Mutating a minibinder against the Sphingomonas toxin RelE

A tryptophan on a β-strand marked the binding site on the target, the addiction module toxin RelE from Sphingomonas. Neighbouring helices and loops added further aromatic and basic side chains.

Target sequence: MRAIRWSREARADLTEIDDCYRPLNADYARRIGRKAIAASGFLALHPGAGELLPDRLIRKWRVAGTPYLILYRVEGSNLRVVRLIHAARDWTNFV

Starting binder, 87 residues: MIDFEKFEKEAEELIKELKKAKSNEEFEALADKVDAFFKRLYSPFFKEFGPEASLYDNEPENEDVRNFVKKYQEIEYKLDKLFEKYP

Predicted complex (target, then binder):
Amino acid sequence: MRAIRWSREARADLTEIDDCYRPLNADYARRIGRKAIAASGFLALHPGAGELLPDRLIRKWRVAGTPYLILYRVEGSNLRVVRLIHAARDWTNFV
Amino acid sequence: MIDFEKFEKEAEELIKELKKAKSNEEFEALADKVDAFFKRLYSPFFKEFGPEASLYDNEPENEDVRNFVKKYQEIEYKLDKLFEKYP
Repeated sequence: MRAIRWSREARADLTEIDDCYRPLNADYARRIGRKAIAASGFLALHPGAGELLPDRLIRKWRVAGTPYLILYRVEGSNLRVVRLIHAARDWTNFV
Repeated sequence: MIDFEKFEKEAEELIKELKKAKSNEEFEALADKVDAFFKRLYSPFFKEFGPEASLYDNEPENEDVRNFVKKYQEIEYKLDKLFEKYP
């Protein structure tokens, strides 16, 4: 099984979601974080599951039951989570 | 091997419930059901076609993979679209 590496930017994305929504709905913020982490574990087992982006390096995967996408790549024996973005708001920043 | 008619009916019921949800609690419970639904759909796919298979390979050589990917993407689009409105 591939080791899971969250980039500095992806860890910041996760923290930002938690910080932004914890005062409004702490359960929602925690659920998003837990589902995103679980999705990275799933992708480590199934690295081809996500859709390959035009750069042919990064894949995207929607975290089921949330509006968030994981952008990730396979780096030899590692699965690198590049970003965690909102599908409707953040997509254009990473094209 | 995969009964897509059954999964499509489950997906339609989830869509109806998501459109009717009025509270954060209702929405969050339905989000967990959607997650569980997709896990039930993913598992037999990877068991049959291998751990490296893709759910987004639109032109696979294997007709069974192609048919699965097409149906999966239709179901995913309908369900995931409903979550784009939420923070």

All structures and binding effects below were predicted by a model, and experiments might show otherwise.

The first design carried Tyr72→Ile in the binder's third helix, where the tyrosine only grazed target Trp61. The variant was predicted to perform on par with the starting binder, which remained the template, the best design so far. Isoleucine made no lasting contact, suggesting that this position contributed little.

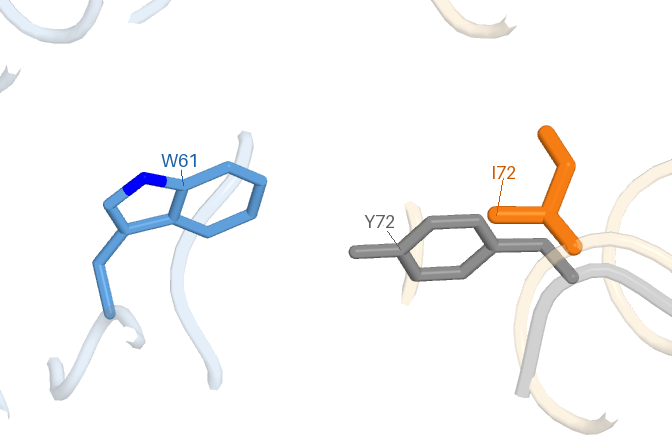
Tyr72→Ile beside target Trp61, with the old side chain gray, the new one orange and the target blue. Throughout, dashed lines are the polar contacts of just the one model drawn; the description keeps to bonds found in a majority of the models.

Glu84→Asp shortened a third-helix side chain that brushed target Pro67, His86, Ala87 and Ala88. Set against the template, the variant showed superior predicted binding, and the mutation was kept. Aspartate formed a salt bridge with target Arg62. With the charge unchanged, the gain probably came from better placement of the carboxylate.

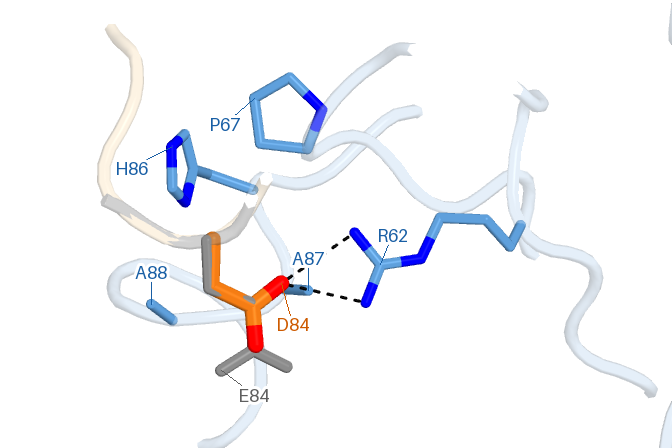
Glu84→Asp with target Arg62, Pro67, His86, Ala87 and Ala88.

Asp84→Tyr then replaced that partner of target Arg62 with an aromatic ring. The computed verdict was a loss, so aspartate stayed. Tyrosine only skimmed target Arg62 and His86, and the missing charge pair was the likely cost.

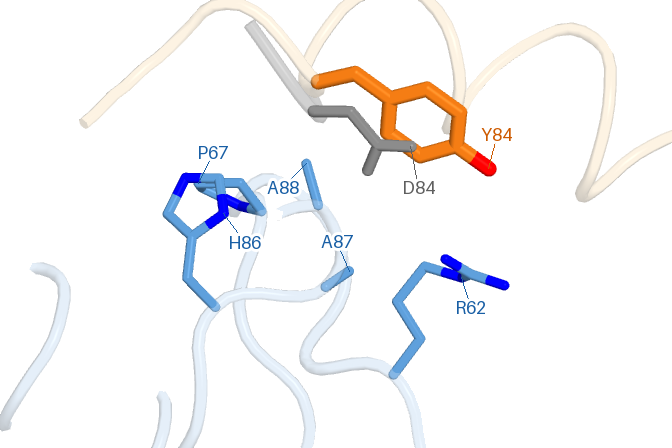
Asp84→Tyr near target Arg62, Pro67 and His86.

In the binder's second helix, Asp35→Glu lengthened an acid that paired with target Lys35 and rested against Ala64. The variant performed better than the template in the model and took its place. Glutamate kept the same partners, so the contacts did not explain the gain.

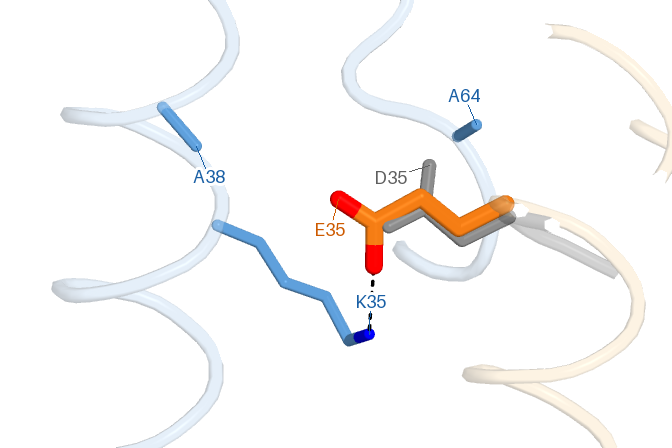
Asp35→Glu with target Lys35, Ala38 and Ala64.

Phe83→Ile removed a third-helix ring that lay along the target loop of Gly65, Thr66 and Pro67. Predicted binding was preserved, and the template kept phenylalanine. Isoleucine still met Thr66 and Pro67, though not Gly65, so a smaller hydrophobic group apparently sufficed.

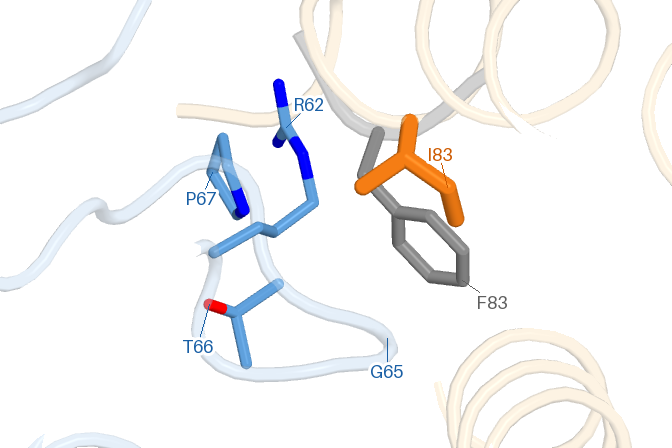
Phe83→Ile with target Arg62, Gly65, Thr66 and Pro67.

Glu28→Asn neutralized a second-helix residue that made a salt bridge and a backbone hydrogen bond with target Arg31. With this mutation, the template was expected to be outperformed, and asparagine was adopted. It hydrogen-bonded to target Asn25 and lay against Tyr28 and Arg31. Nearby, binder Asn24 met target Asn25, binder Phe27 met target Tyr28, and binder Glu35 paired with target Arg34. The shorter amide may have let the helix settle closer, outweighing contacts lost by binder Pro51 and Glu52.

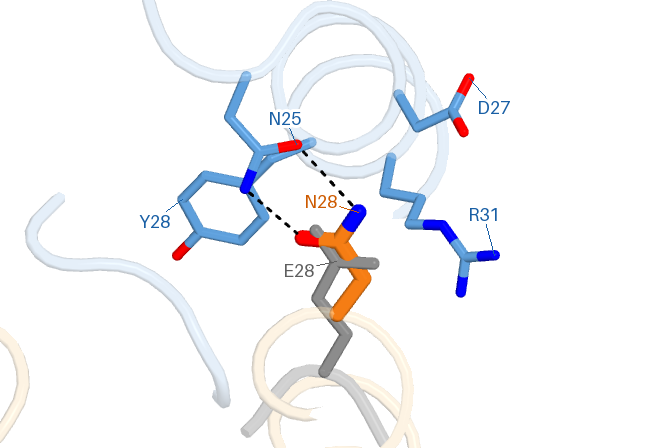
Glu28→Asn with target Asn25, Asp27, Tyr28 and Arg31.

Near the binder's C-terminus, Tyr86→Arg changed a residue that made a backbone hydrogen bond with target His86. The variant was predicted to perform far worse than the template and was dropped. The model could not place it reliably on the target. One possibility is that a positive charge suited this partly aromatic, partly basic surface poorly.

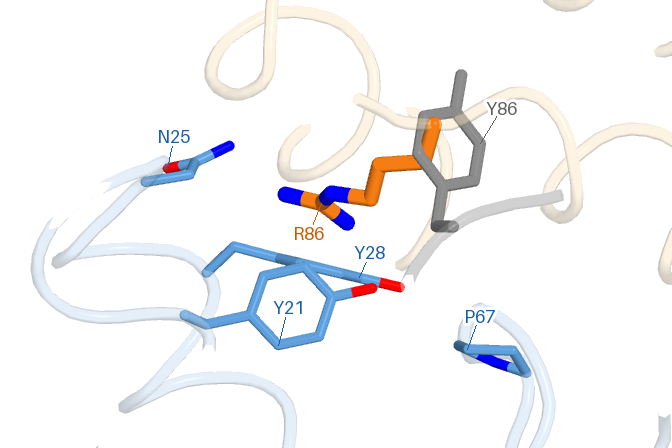
Tyr86→Arg overlaid on the template's pose, with target Tyr21, Asn25, Tyr28 and Pro67.

Phe46→Tyr added a hydroxyl to a second-helix ring nestled against target Phe42, His46 and Ala49. Compared with the template, its modelled binding was inferior, and phenylalanine stayed. Tyrosine kept the aromatic partners but lost target Ala49, as did the backbone hydrogen bond from binder Leu55. The hydroxyl may have crowded that target loop.

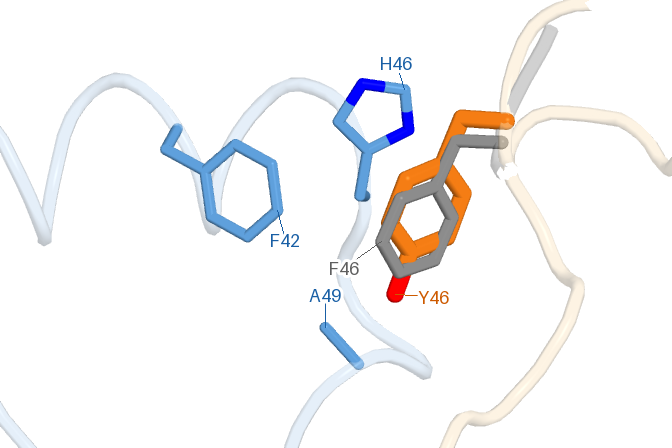
Phe46→Tyr with target Phe42, His46 and Ala49.

Phe38→Ser removed a second-helix ring that, in this template, leaned on target Ala64. The predicted verdict was a gain, and serine was carried forward. It hardly reached Ala64, but binder Pro51 regained a backbone hydrogen bond with target His46, and binder Glu52 again touched target Pro47. Removing bulk perhaps allowed the binder's loop to seat better.

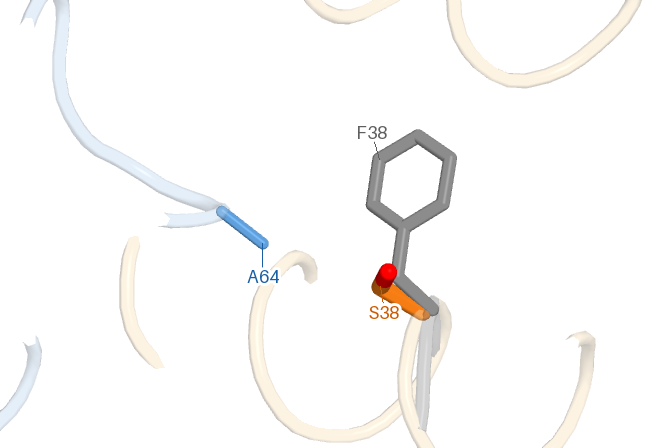
Phe38→Ser beside target Ala64.

Asp32→Arg reversed the charge of a second-helix residue salt-bridged to target Arg31, Arg34 and Lys35. In the model, the variant performed far worse than the template and was discarded. Arginine lay against target Arg31, but the salt bridges were gone, and repulsion from the basic cluster probably added to the penalty.

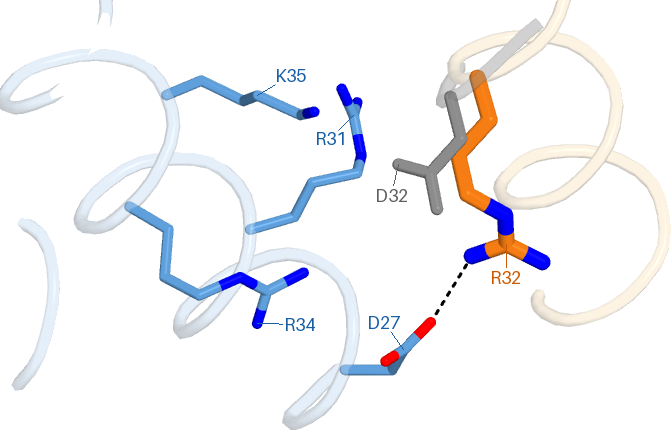
Asp32→Arg with target Asp27, Arg31, Arg34 and Lys35.

Tyr42→Glu put an acid in place of a second-helix ring that pressed against target Phe42 and Trp61. Predicted binding was severely impaired, so tyrosine remained. No dependable bound arrangement emerged. The mutation presumably sacrificed aromatic packing while bringing a carboxylate, which is costly to strip of water, to a nonpolar patch.

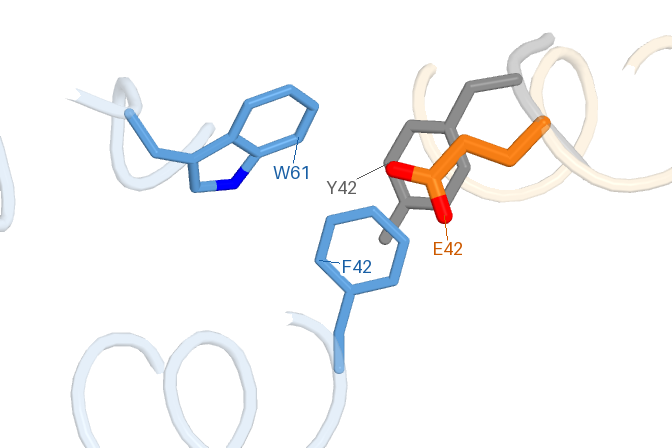
Tyr42→Glu overlaid on the template's pose, with target Phe42 and Trp61.

Phe83→Tyr added a hydroxyl to the binder ring lying on target Gly65, Thr66 and Pro67. The template was expected to remain the better binder by far, and was retained. Tyrosine touched the same residues, so its own contacts did not explain the loss, although binder Asn24 and Asn28 changed hydrogen-bond partners. Since isoleucine had been tolerated, the extra length or polarity may have been responsible.

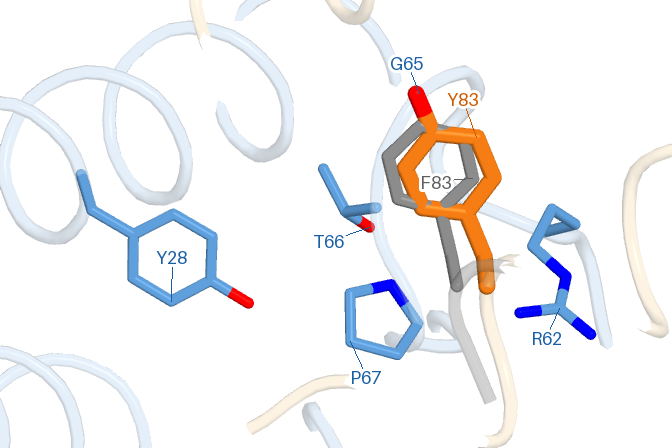
Phe83→Tyr with target Tyr28, Arg62, Gly65, Thr66 and Pro67.

Asp80→Glu extended a third-helix acid that lay against target Arg62 and formed a salt bridge with it. The variant was predicted to perform worse than the template and was set aside. Glutamate still touched the arginine but lost the bridge, probably because the extra methylene carried the charge out of position.

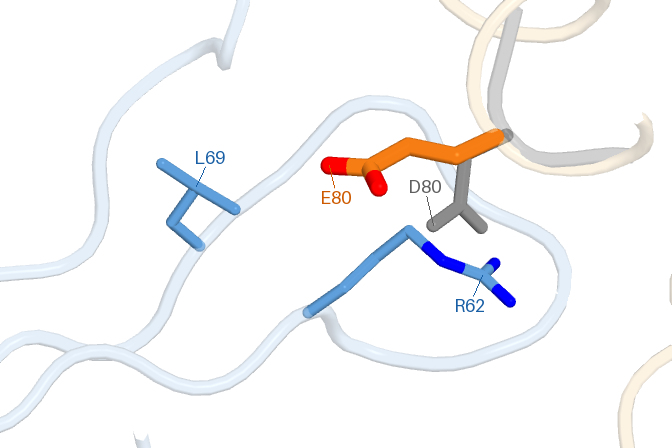
Asp80→Glu with target Arg62 and Leu69.

Tyr86→Val shrank a binder residue that now touched target Tyr21 and Tyr28, hydrogen-bonded to Asn25 and retained its backbone bond with His86. Set against the template, its computed binding was about the same, and tyrosine stayed. Valine lost the bond to target Asn25, kept the other contacts and took over target Pro67 from binder Phe83. Together with the arginine result, this suggested that hydrophobic packing mattered more than the ring itself.

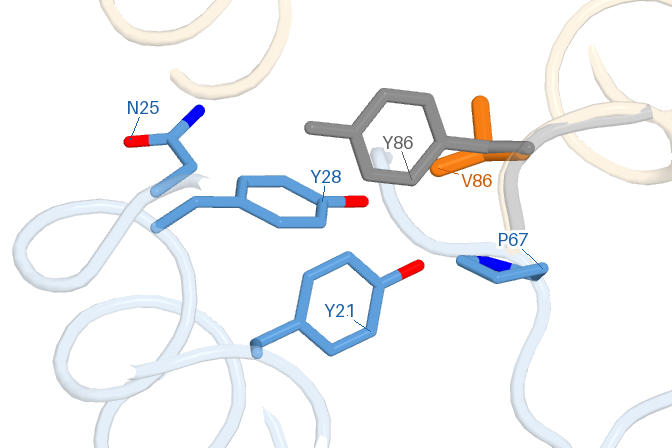
Tyr86→Val with target Tyr21, Asn25, Tyr28 and Pro67.

In the loop after the binder's second helix, Glu52→Tyr replaced an acid that paired with target Arg2 and touched Pro47. The computed verdict was a large loss, and glutamate was retained. The variant's position on the target was too uncertain to assign contacts. Losing the salt bridge, adding a bulky ring, or both could have been the cause.

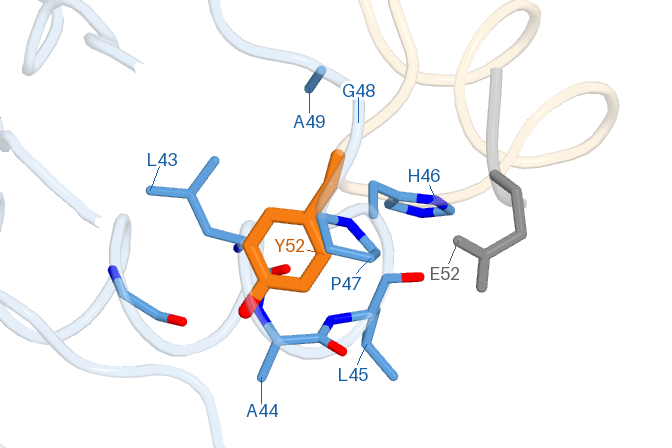
Glu52→Tyr overlaid on the template's pose, near target Leu45, His46, Pro47 and Gly48.

Asp32→Leu exchanged the binder's partner for target Arg31, Arg34 and Lys35 for a nonpolar residue of similar shape. Modelled binding was greatly impaired, and aspartate stayed. Leucine scarcely reached target Lys35, and binder Asn24 and Phe27 lost their contacts. Because neutral and positive replacements both fared badly, the negative charge itself appeared important.

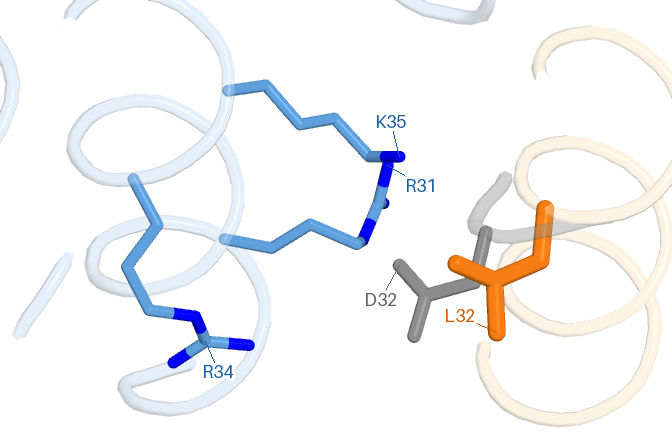
Asp32→Leu with target Arg31, Arg34 and Lys35.

The best design overall carried Glu28→Asn/Asp35→Glu/Phe38→Ser/Glu84→Asp. It was predicted to bind far better than the starting binder, with a confidently modelled interface.

Final sequence: MIDFEKFEKEAEELIKELKKAKSNEEFNALADKVEAFSKRLYSPFFKEFGPEASLYDNEPENEDVRNFVKKYQEIEYKLDKLFDKYP

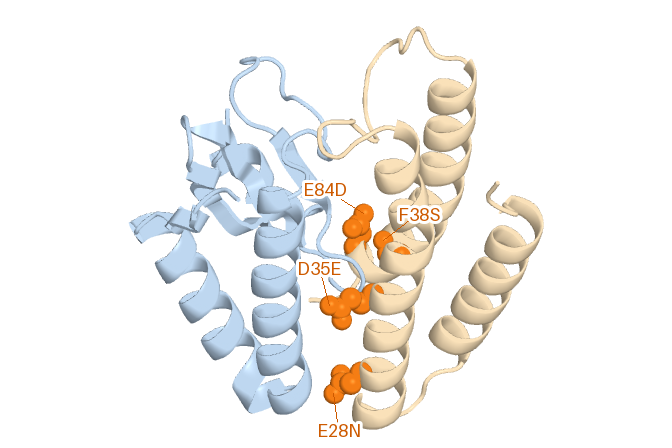
The final complex, with the target pale blue, the binder pale orange and the mutated side chains as orange spheres.

The predictions favored a binder that met this target's basic residues with well-placed acids: Asp32 and Glu35 facing the target's Arg31, Arg34 and Lys35 cluster, Glu52 facing target Arg2, and Asp80 and Asp84 facing target Arg62. Length mattered, with glutamate preferred at binder position 35 and aspartate at 80 and 84. At binder position 28, however, neutral asparagine was favored over an acid, and at 38, serine over a bulky ring.

They also favored binder Tyr42 and Phe46 against the aromatic patch around target Phe42 and Trp61, phenylalanine or isoleucine at binder position 83, and tyrosine or valine at 86. They weighed against removing the binder's acids at 32, 52 or 84, introducing glutamate at 42 or arginine at 86, and adding a hydroxyl to the rings at 46 or 83.